Questions and answers on a minibinder for a PTS lactose/cellobiose transporter subunit IIA

The target is the PTS lactose/cellobiose transporter subunit IIA from Erysipelotrichaceae, possibly a single domain of it.

Target sequence: MQQELTNVSCEIIAKVGTAKGLFVEAIETAAAGQLDQARALLSEGEQIFNQGHEAHGQLLTQFAAGAEVKVDLLLVHAECQMMSAEDFKVIAEEVIAIAEKRIHA

Starting binder sequence: SEEEEEEEEEFLSKYAGVIREYLEAQDVVLDILRLIYEAQDGNGVLSRSAARAIIRLQQFLDQQLEKGLEEIVIEYDEANQ

Folding the sequences together gives this model.
């Protein structure tokens, strides 16, 4: 049980950490005017982020089935990294969407 | 016991409060981003310096979120030793 939580937490951290880096790069790339590349970075980051989010979803399913899961600092870190990555995704989406809207206006 | 239930309720309340503050701060970050776009001349591209500032602001909020949650978890664990 505890080893399984640690393994899931580490998987989340690895996946969303990679995704966050791609989302940050997408923001910077869009600011440099390279919108097609920014979209590709966003898409790649989303694919990897979804893998981490799926791992977290499997953990939540165990909670709903009545498994006892203790919140530890590793899980807190994993959840914070997932929230951080998702927020950078939202920022990247907004940057790209505004740029697309102004081009087509 | 009632004491354990009260401590758990207080823990969950503090945990939710930190997350609520973070989400409110996130709305401000997005508002700032939109204001920067409104101030720019017409090309739809965020300047490099503005992008860097938004990234740094978000990173700061992420650090505050994690610090706040870690403190609550540590306090809860110490109270239940």
């Amino acid at each position: 049980m505890q080893q399984e939580l640690t393994n899931v937490s580490c998987e989340i951290i690895a996946k969303v950490g990679t995704a966050k880096g791609l989302f940050v790069e997408a923001i910077e790339t869009a600011a440099a005017g390279q919108l097609d590349q920014a979209r590709a970075l966003l898409s790649e980051g989303e694919q990897i982020f979804n893998q981490g989010h799926e791992a977290h979803g499997q953990l939540l399913t165990q909670f709903a089935a009545g498994a006892e899961v203790k919140v530890d600092l590793l899980l807190v870190h994993a959840e914070c990294q997932m929230m951080s990555a998702e927020d950078f995704k939202v920022i990247a989406e907004e940057v790209i969407a505004i740029a697309e809207k102004r081009i087509h206006a | 016991s009632e004491e354990e239930e009260e401590e758990e309720e207080e823990f969950l309340s503090k945990y939710a409060g930190v997350i609520r503050e973070y989400l409110e701060a996130q709305d401000v970050v997005l508002d700032i981003l939109r204001l920067i776009y409104e101030a720019q001349d017409g090309n739809g591209v965020l300047s490099r310096s503005a992008a860097r500032a938004i990234i740094r602001l978000q990173q700061f909020l992420d650090q505050q979120l994690e610090k706040g949650l870690e403190e609550i978890v540590i306090e809860y664990d110490e109270a239940n030793q």

Every structure here, and every verdict of stronger or weaker binding, is a computer prediction that no experiment has confirmed.

Does Leu69Asn, in the binder's second helix, compromise binding relative to the parent sequence, which at this point is the starting design? Yes, it is predicted to compromise it severely, and the starting design remains the parent. Leu69 rests against the target's Val76, a greasy contact. With asparagine there, the model no longer settles on a trustworthy placement of the binder, so there are no new contacts to read. A likely reason is that a polar side chain makes a poor partner for valine.

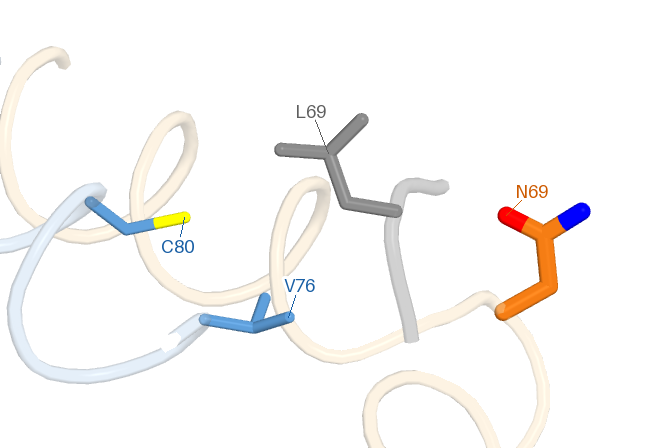
Leu69Asn laid onto the earlier design's pose, with the old side chain in gray, the new one in orange and the target's Val76 and Cys80 in blue. These views use one predicted model apiece and draw its polar contacts as dashes; a bond that most other predictions lack is treated as absent in the text.

I was wondering whether you might tell me if Arg34Asn/Leu65Tyr/Glu66Asn, one substitution in the first helix and two in the second, makes this binder a weaker binder of the target. Yes, a far weaker one by prediction, and the parent sequence stays. Arg34 forms a salt bridge with the target's Glu94, Leu65 touches Cys80 and Met83, and Glu66 hydrogen-bonds to His77. The candidate has no dependable pose. Asparagine carries no charge, so losing the salt bridge may contribute, but the three changes cannot be separated.

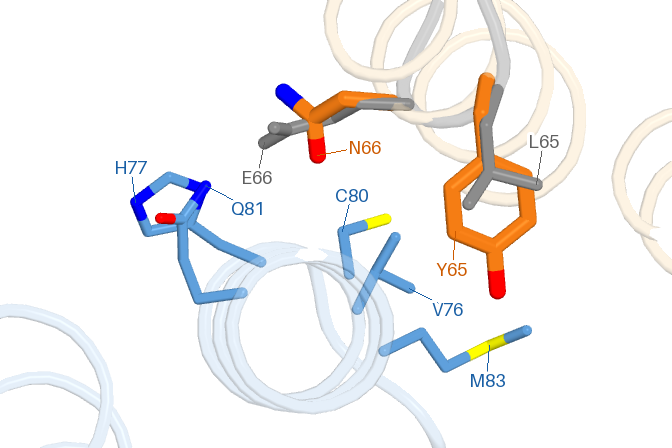
Glu66Asn and Leu65Tyr, with the target's Val76, His77, Cys80, Gln81 and Met83.

Is the Tyr22Trp/Arg34Asn/Asp62Phe variant, with two substitutions in the first helix and one in the second, going to bind the target worse? Yes, worse is the prediction, and it is not carried forward. Trp22 still reaches the target's Met83 and Asp87 but loses the hydrogen bond that Tyr22 makes to Asp87. Asn34 is left with only faint contact where Arg34 has its salt bridge to Glu94. Phe62 gains Cys80 and Gln81 but gives up Asp62's hydrogen bond to Ser84. The bulkier rings add contact, yet that apparently does not repay the lost polar bonds.

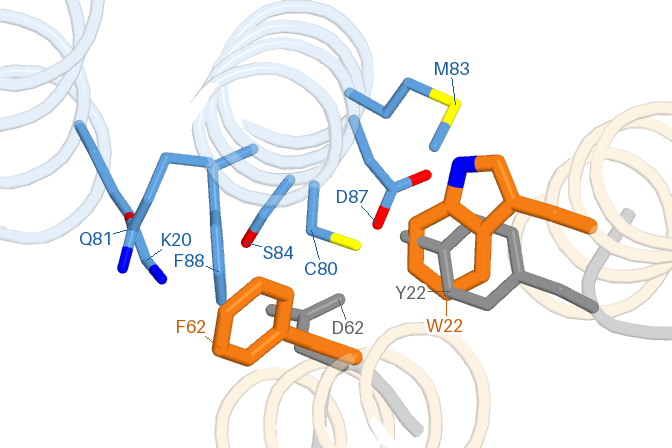
Asp62Phe and Tyr22Trp, with the target's Lys20, Cys80, Gln81, Met83, Ser84, Asp87 and Phe88.

Does Tyr22Phe/Val45Leu/Leu69His, spread over the first helix, the loop and the second helix, compromise binding relative to the parent sequence? Yes, badly, according to the prediction, so the parent is unchanged. In the parent, Tyr22 hydrogen-bonds to the target's Asp87, Val45 sits against Ala31 and Leu69 against Val76. None of the replacements can be placed reliably. Phenylalanine lacks tyrosine's hydroxyl and so cannot make that side-chain hydrogen bond, which may be part of the problem. The trial does not say which substitution does the damage.

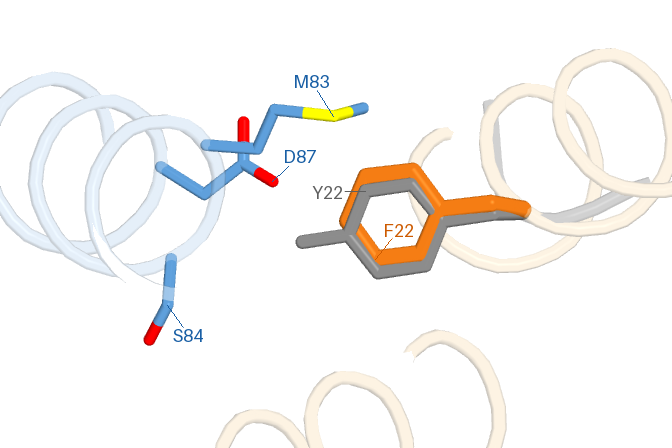
Tyr22Phe laid onto the earlier design's pose, with the target's Met83, Ser84 and Asp87.

I was wondering whether you might tell me if Tyr22Gln/Leu46Met/Glu66Lys, again touching both helices and the loop, makes this binder a weaker binder of the target. Yes, it is expected to be weaker, and the parent sequence stands. Gln22 keeps the target's Met83 but not the hydrogen bond to Asp87. Met46 has only the slight contact with Ala31 that Leu46 already has. Lys66 touches Cys80 but loses Glu66's hydrogen bond to His77. Small gains elsewhere, such as Ile19 against Met83, do not make up the difference. The loss of two hydrogen bonds is a plausible reason, though the shares are unknown.

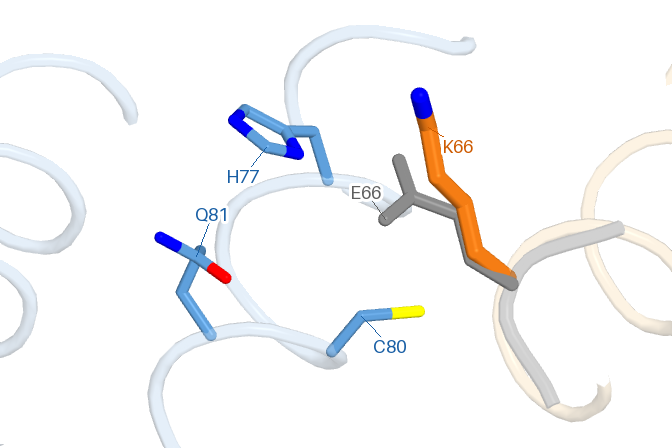
Glu66Lys, with the target's His77, Cys80 and Gln81.

Is the Gln58Trp variant, a single substitution in the second helix, going to bind the target worse? Yes, far worse by prediction, and it is dropped. Gln58 lies against the target's Phe88 and Ile91. Tryptophan is aromatic and might seem suited to such neighbors, but the model finds no reliable pose with it. Tryptophan is also much larger than glutamine, so a lack of room is one possible explanation.

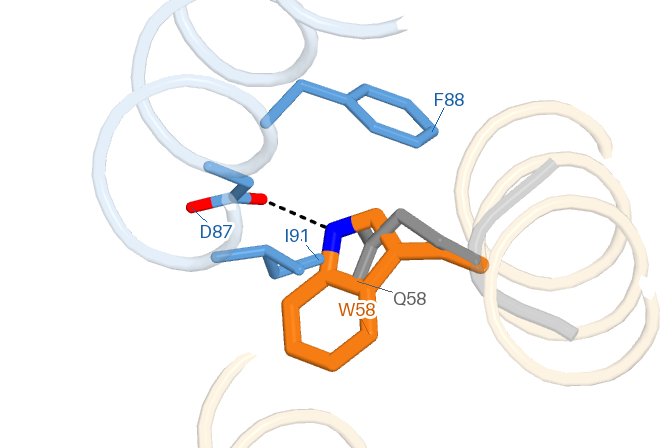
Gln58Trp, with the target's Asp87, Phe88 and Ile91.

Does Gly44Leu/Leu65Tyr/Glu66Tyr, one substitution in the loop and two in the second helix, compromise binding relative to the parent sequence? No, it is predicted to match it, and since it offers no gain, the parent is kept. Leu44 now touches the target's Ala99 and Arg102, where Gly44 hardly makes contact. Tyr65 keeps Cys80 and Met83. Tyr66 loses the hydrogen bond to His77 but lies against Val76, His77 and Cys80. The added contact may offset the missing hydrogen bond, though the trial cannot show which substitution helps or hurts.

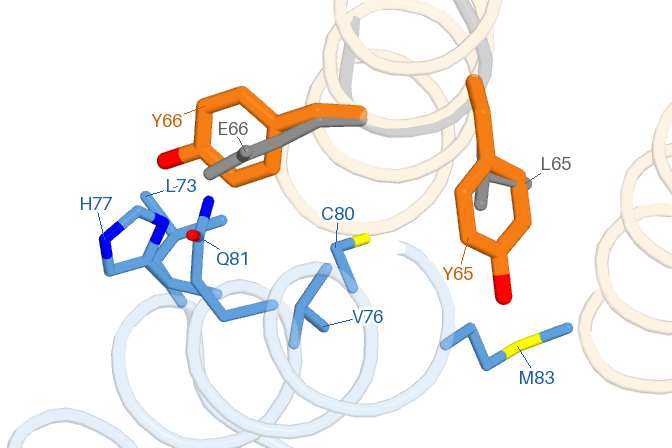
Glu66Tyr and Leu65Tyr, with the target's Leu73, Val76, His77, Cys80, Gln81 and Met83.

I was wondering whether you might tell me if Asn43Ile/Leu46Phe/Leu65Arg, two substitutions in the loop and one in the second helix, makes this binder a weaker binder of the target. Yes, much weaker in the prediction, and the parent sequence is retained. Asn43 and Leu46 have only marginal contact with the target, whereas Leu65 sits against Cys80 and Met83. The candidate yields no pose worth reading. Arginine's charge fits poorly beside methionine, which makes Leu65Arg a suspect, but not a proven one.

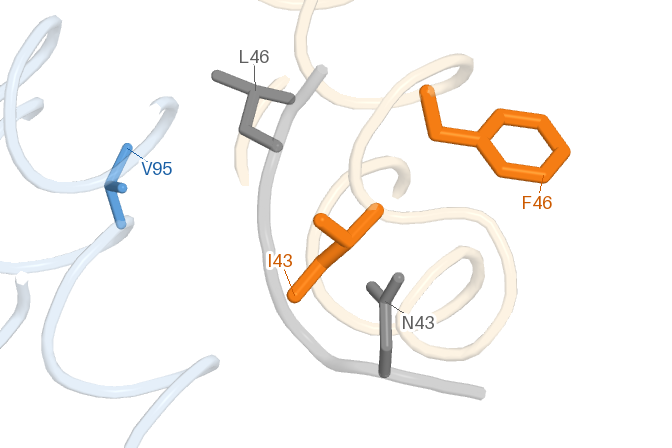
Leu46Phe and Asn43Ile laid onto the earlier design's pose, with the target's Val95.

Is the Tyr37Trp/Gly42Asp/Glu66Val variant, with substitutions in the first helix, the loop and the second helix, going to bind the target worse? Yes, worse, the model predicts, and the parent does not change. Trp37 actually gains: it touches the target's Val95, Ile98, Ala99 and Arg102, and its backbone hydrogen-bonds to Arg102. Asp42 makes no lasting contact. Val66 keeps Cys80 but cannot replace Glu66's hydrogen bond to His77, since its side chain is nonpolar. That loss may outweigh the gains at position 37, but this remains an inference from a combined change.

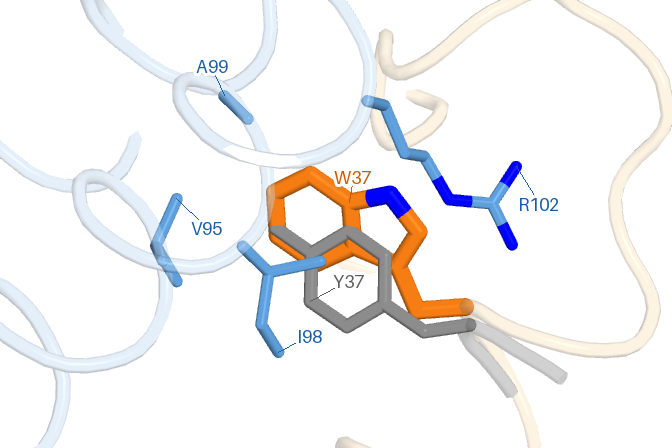
Tyr37Trp, with the target's Val95, Ile98, Ala99 and Arg102.

Does Gln58Glu, a single substitution in the second helix, compromise binding relative to the parent sequence? Yes, the prediction is a large loss, and the parent remains in place. Glutamate is nearly the same size as glutamine, so the main difference is its negative charge. Gln58 sits against the target's Phe88 and Ile91, with the acidic Asp87 nearby. The complex is no longer modelled with confidence, and a charge in this setting, close to another of the same sign, is a reasonable suspect.

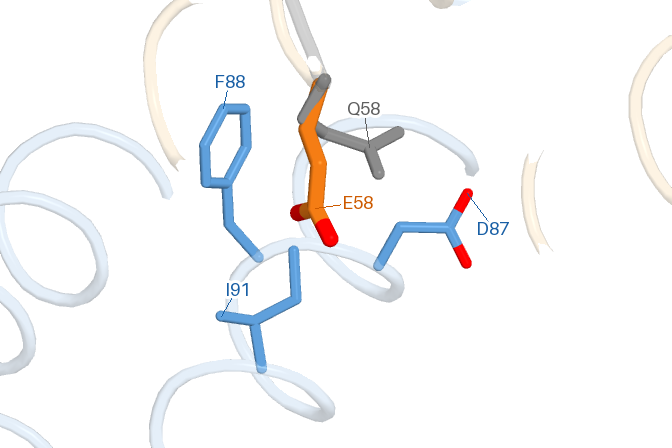
Gln58Glu laid onto the earlier design's pose, with the target's Asp87, Phe88 and Ile91.

I was wondering whether you might tell me if Leu30Tyr/Val45Phe/Gln58Asn, one substitution each in the first helix, the loop and the second helix, makes this binder a weaker binder of the target. Yes, a far weaker binder is predicted, and it goes no further. Leu30 lies against the target's Val90, Val45 against Ala31, and Gln58 against Phe88 and Ile91. No replacement has a pose that can be trusted. Asparagine keeps glutamine's amide but is shorter, so it may reach less well; the two larger aromatic side chains could equally be at fault.

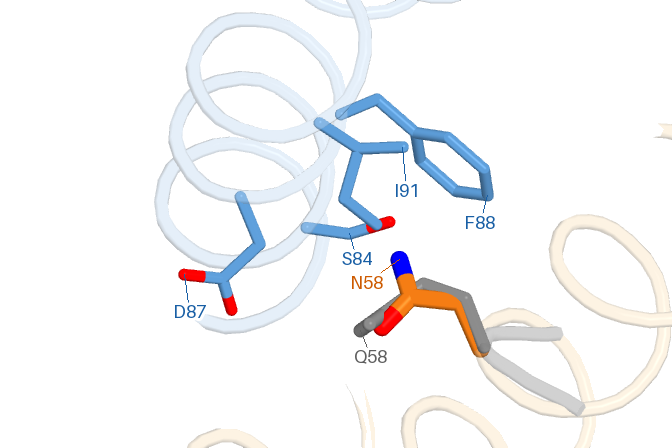
Gln58Asn, with the target's Ser84, Asp87, Phe88 and Ile91.

Is the Tyr37Leu/Gln59Glu/Glu70Pro variant, with one substitution in the first helix and two in the second, going to bind the target worse? Yes, much worse by prediction, and the parent sequence holds. Tyr37 touches the target's Ile98, Gln59 touches Phe88 and Glu70 touches Leu73. All three contacts become unreadable because the pose is unreliable. Proline tends to disrupt a helix when placed within one, so Glu70Pro may harm the binder's own fold, though the other two changes are not cleared.

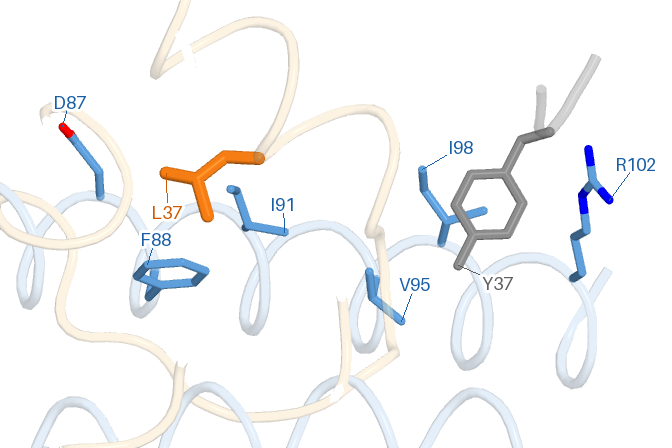
Tyr37Leu laid onto the earlier design's pose, with the target's Asp87, Phe88, Ile91, Val95, Ile98 and Arg102.

Does Ile74Lys, a single substitution toward the end of the second helix, compromise binding relative to the parent sequence? Yes, it is predicted to do so, though the complex can still be modelled, and the parent is kept. Lys74 stays against the target's Leu73, just as Ile74 does, and the neighboring Val73 gains Asp72. The contacts therefore do not explain the loss. Lysine's charge is less at home beside leucine than isoleucine's greasy side chain, which may be the cost.

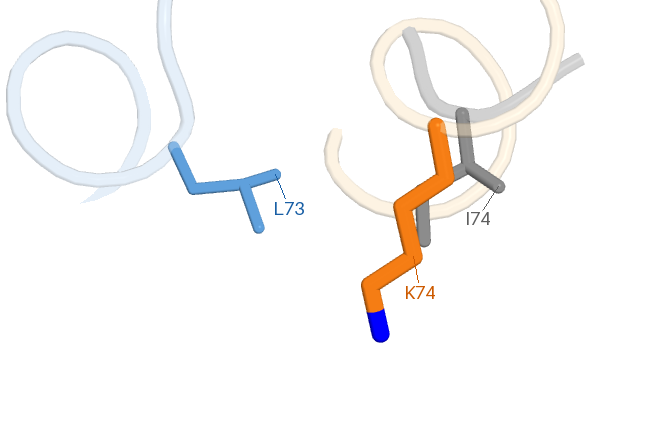
Ile74Lys, with the target's Leu73.

I was wondering whether you might tell me if Leu33His, a single substitution in the first helix, makes this binder a weaker binder of the target. Yes, far weaker, the prediction says, and the parent sequence is untouched. Leu33 sits against the target's Glu94 and Val95. With histidine, the model loses its confident placement of the binder. Histidine is more polar than leucine, so it probably suits the valine less well.

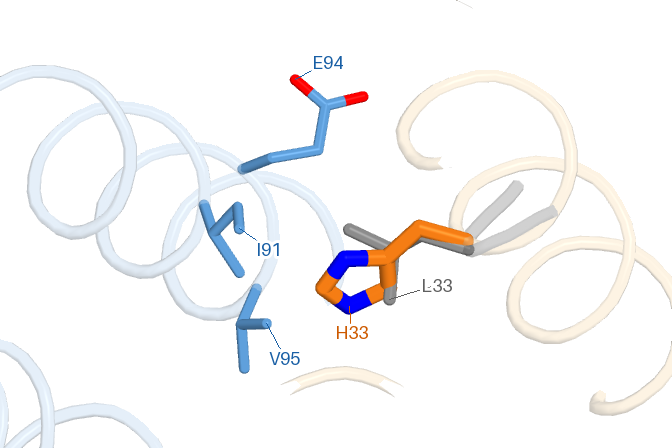
Leu33His laid onto the earlier design's pose, with the target's Ile91, Glu94 and Val95.

Is the Leu30Glu/Ala51Leu/Ile74Ala variant, with one substitution in the first helix and two in the second, going to bind the target worse? Yes, far worse is expected, and it is set aside. Leu30 lies against the target's Val90, Ala51 only grazes Ile27 and Ala31, and Ile74 touches Leu73. None of these can be followed into the candidate, which has no dependable pose. A charged glutamate in place of Leu30 is an unlikely match for valine, but the combination hides each substitution's share.

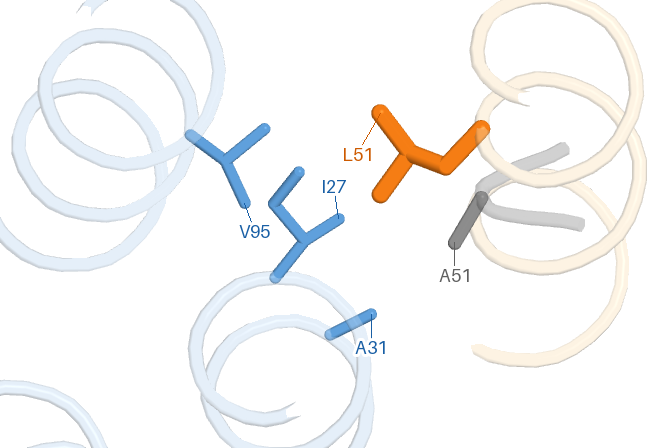
Ala51Leu, with the target's Ile27, Ala31 and Val95.

Does Gln26Leu, a single substitution in the first helix, compromise binding relative to the parent sequence? No, it is predicted to be a large improvement, and this candidate becomes the new parent. Gln26 touches only the target's Asp87. Leu26 keeps that contact and adds Val90 and Ile91, while Leu30 now also meets Ile91 and Glu94. Two contacts disappear, Tyr22 with Met83 and Ile54 with Ile91. The likely gain is that a greasy side chain replaces a polar one beside valine and isoleucine.

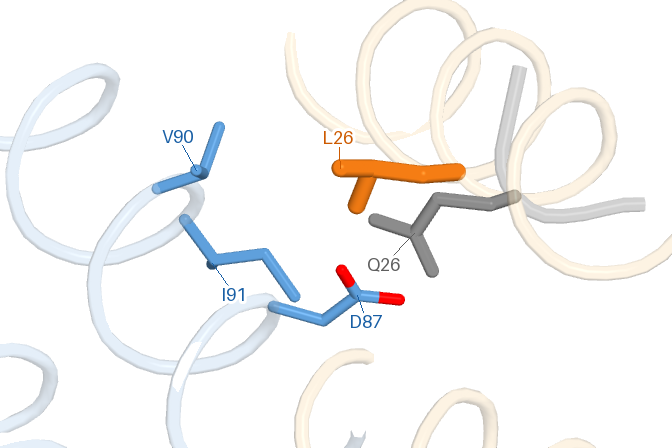
Gln26Leu, with the target's Asp87, Val90 and Ile91.

I was wondering whether you might tell me if Tyr22Asn/Asp77Asn/Asn80Leu, one substitution in the first helix and two near the end of the second, makes this new parent a weaker binder of the target. Not weaker; stronger, in fact, by prediction, and it becomes the parent in turn. Asn22 keeps the hydrogen bond to the target's Asp87 with a smaller side chain. Asn77 hydrogen-bonds to the backbone of Val71, where Asp77 has no steady contact. Leu80 touches nothing consistently, as before. Nearby, Val73 exchanges Leu73 for Val71 and Val76, Leu69 gains Cys80, and Ile74 loses Leu73. The new hydrogen bond may help, but the three substitutions are not tested apart.

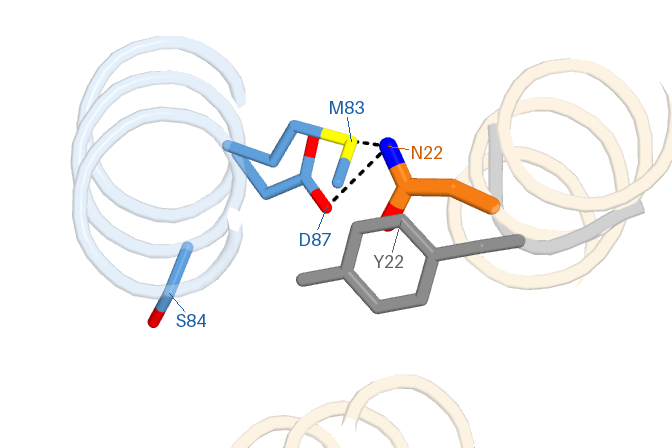
Tyr22Asn, with the target's Met83, Ser84 and Asp87.

Which sequence is best overall? It is this last one, which carries Tyr22Asn, Gln26Leu, Asp77Asn and Asn80Leu, and it is predicted to bind far better than the starting design.

Final binder sequence: SEEEEEEEEEFLSKYAGVIRENLEALDVVLDILRLIYEAQDGNGVLSRSAARAIIRLQQFLDQQLEKGLEEIVIEYNEALQ

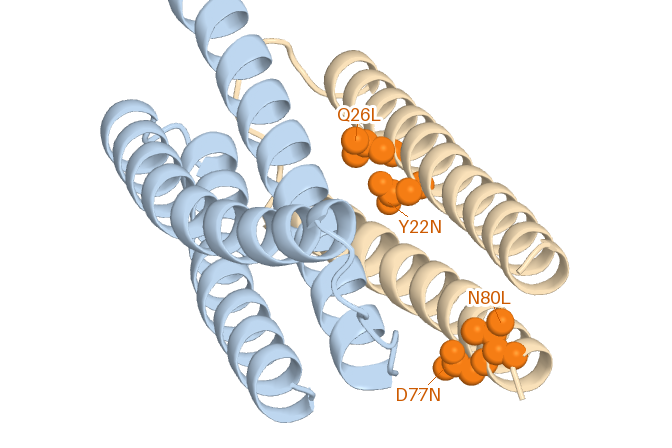
The whole final complex, with the target in pale blue, the binder in pale orange and the side chains that differ from the start as orange spheres.

So what does this target want from a binder? The predictions favor a greasy strip along the first helix. Leu26, Leu30 and Leu33 lie against the target's Asp87, Val90, Ile91, Glu94 and Val95. The evidence is firmest for leucine at 26 and 33, where single substitutions were tried; at 30, tyrosine and glutamate fail only in company.

On the second helix, Leu69 faces the target's Val76 and Cys80 and should stay greasy, since asparagine alone is predicted to ruin the pose. Gln58 looks hard to replace: tryptophan and glutamate each fail alone, and asparagine fails in a combination. In the final model it also hydrogen-bonds to the target's Asp87. Position 74 disfavors lysine, although the contacts do not show why.

Polar partners matter around this greasy core, with less certainty because they were changed only in groups. Arg34 pairs with the target's Glu94, and both candidates that lose it are predicted to do worse. Glu66 hydrogen-bonds to His77; asparagine, lysine and valine there accompany losses, but tyrosine accompanies a tie, so the bond may be replaceable by broad contact. At position 22, a side chain that hydrogen-bonds to the target's Asp87 appears in the best design, while tryptophan, phenylalanine and glutamine all come with losses. Asn77, reaching the backbone of Val71, is a promising addition.

What the predictions advise against is polar or charged side chains in place of the leucines that face the target's greasy residues, a negative charge at position 58, and, more tentatively, proline within the second helix.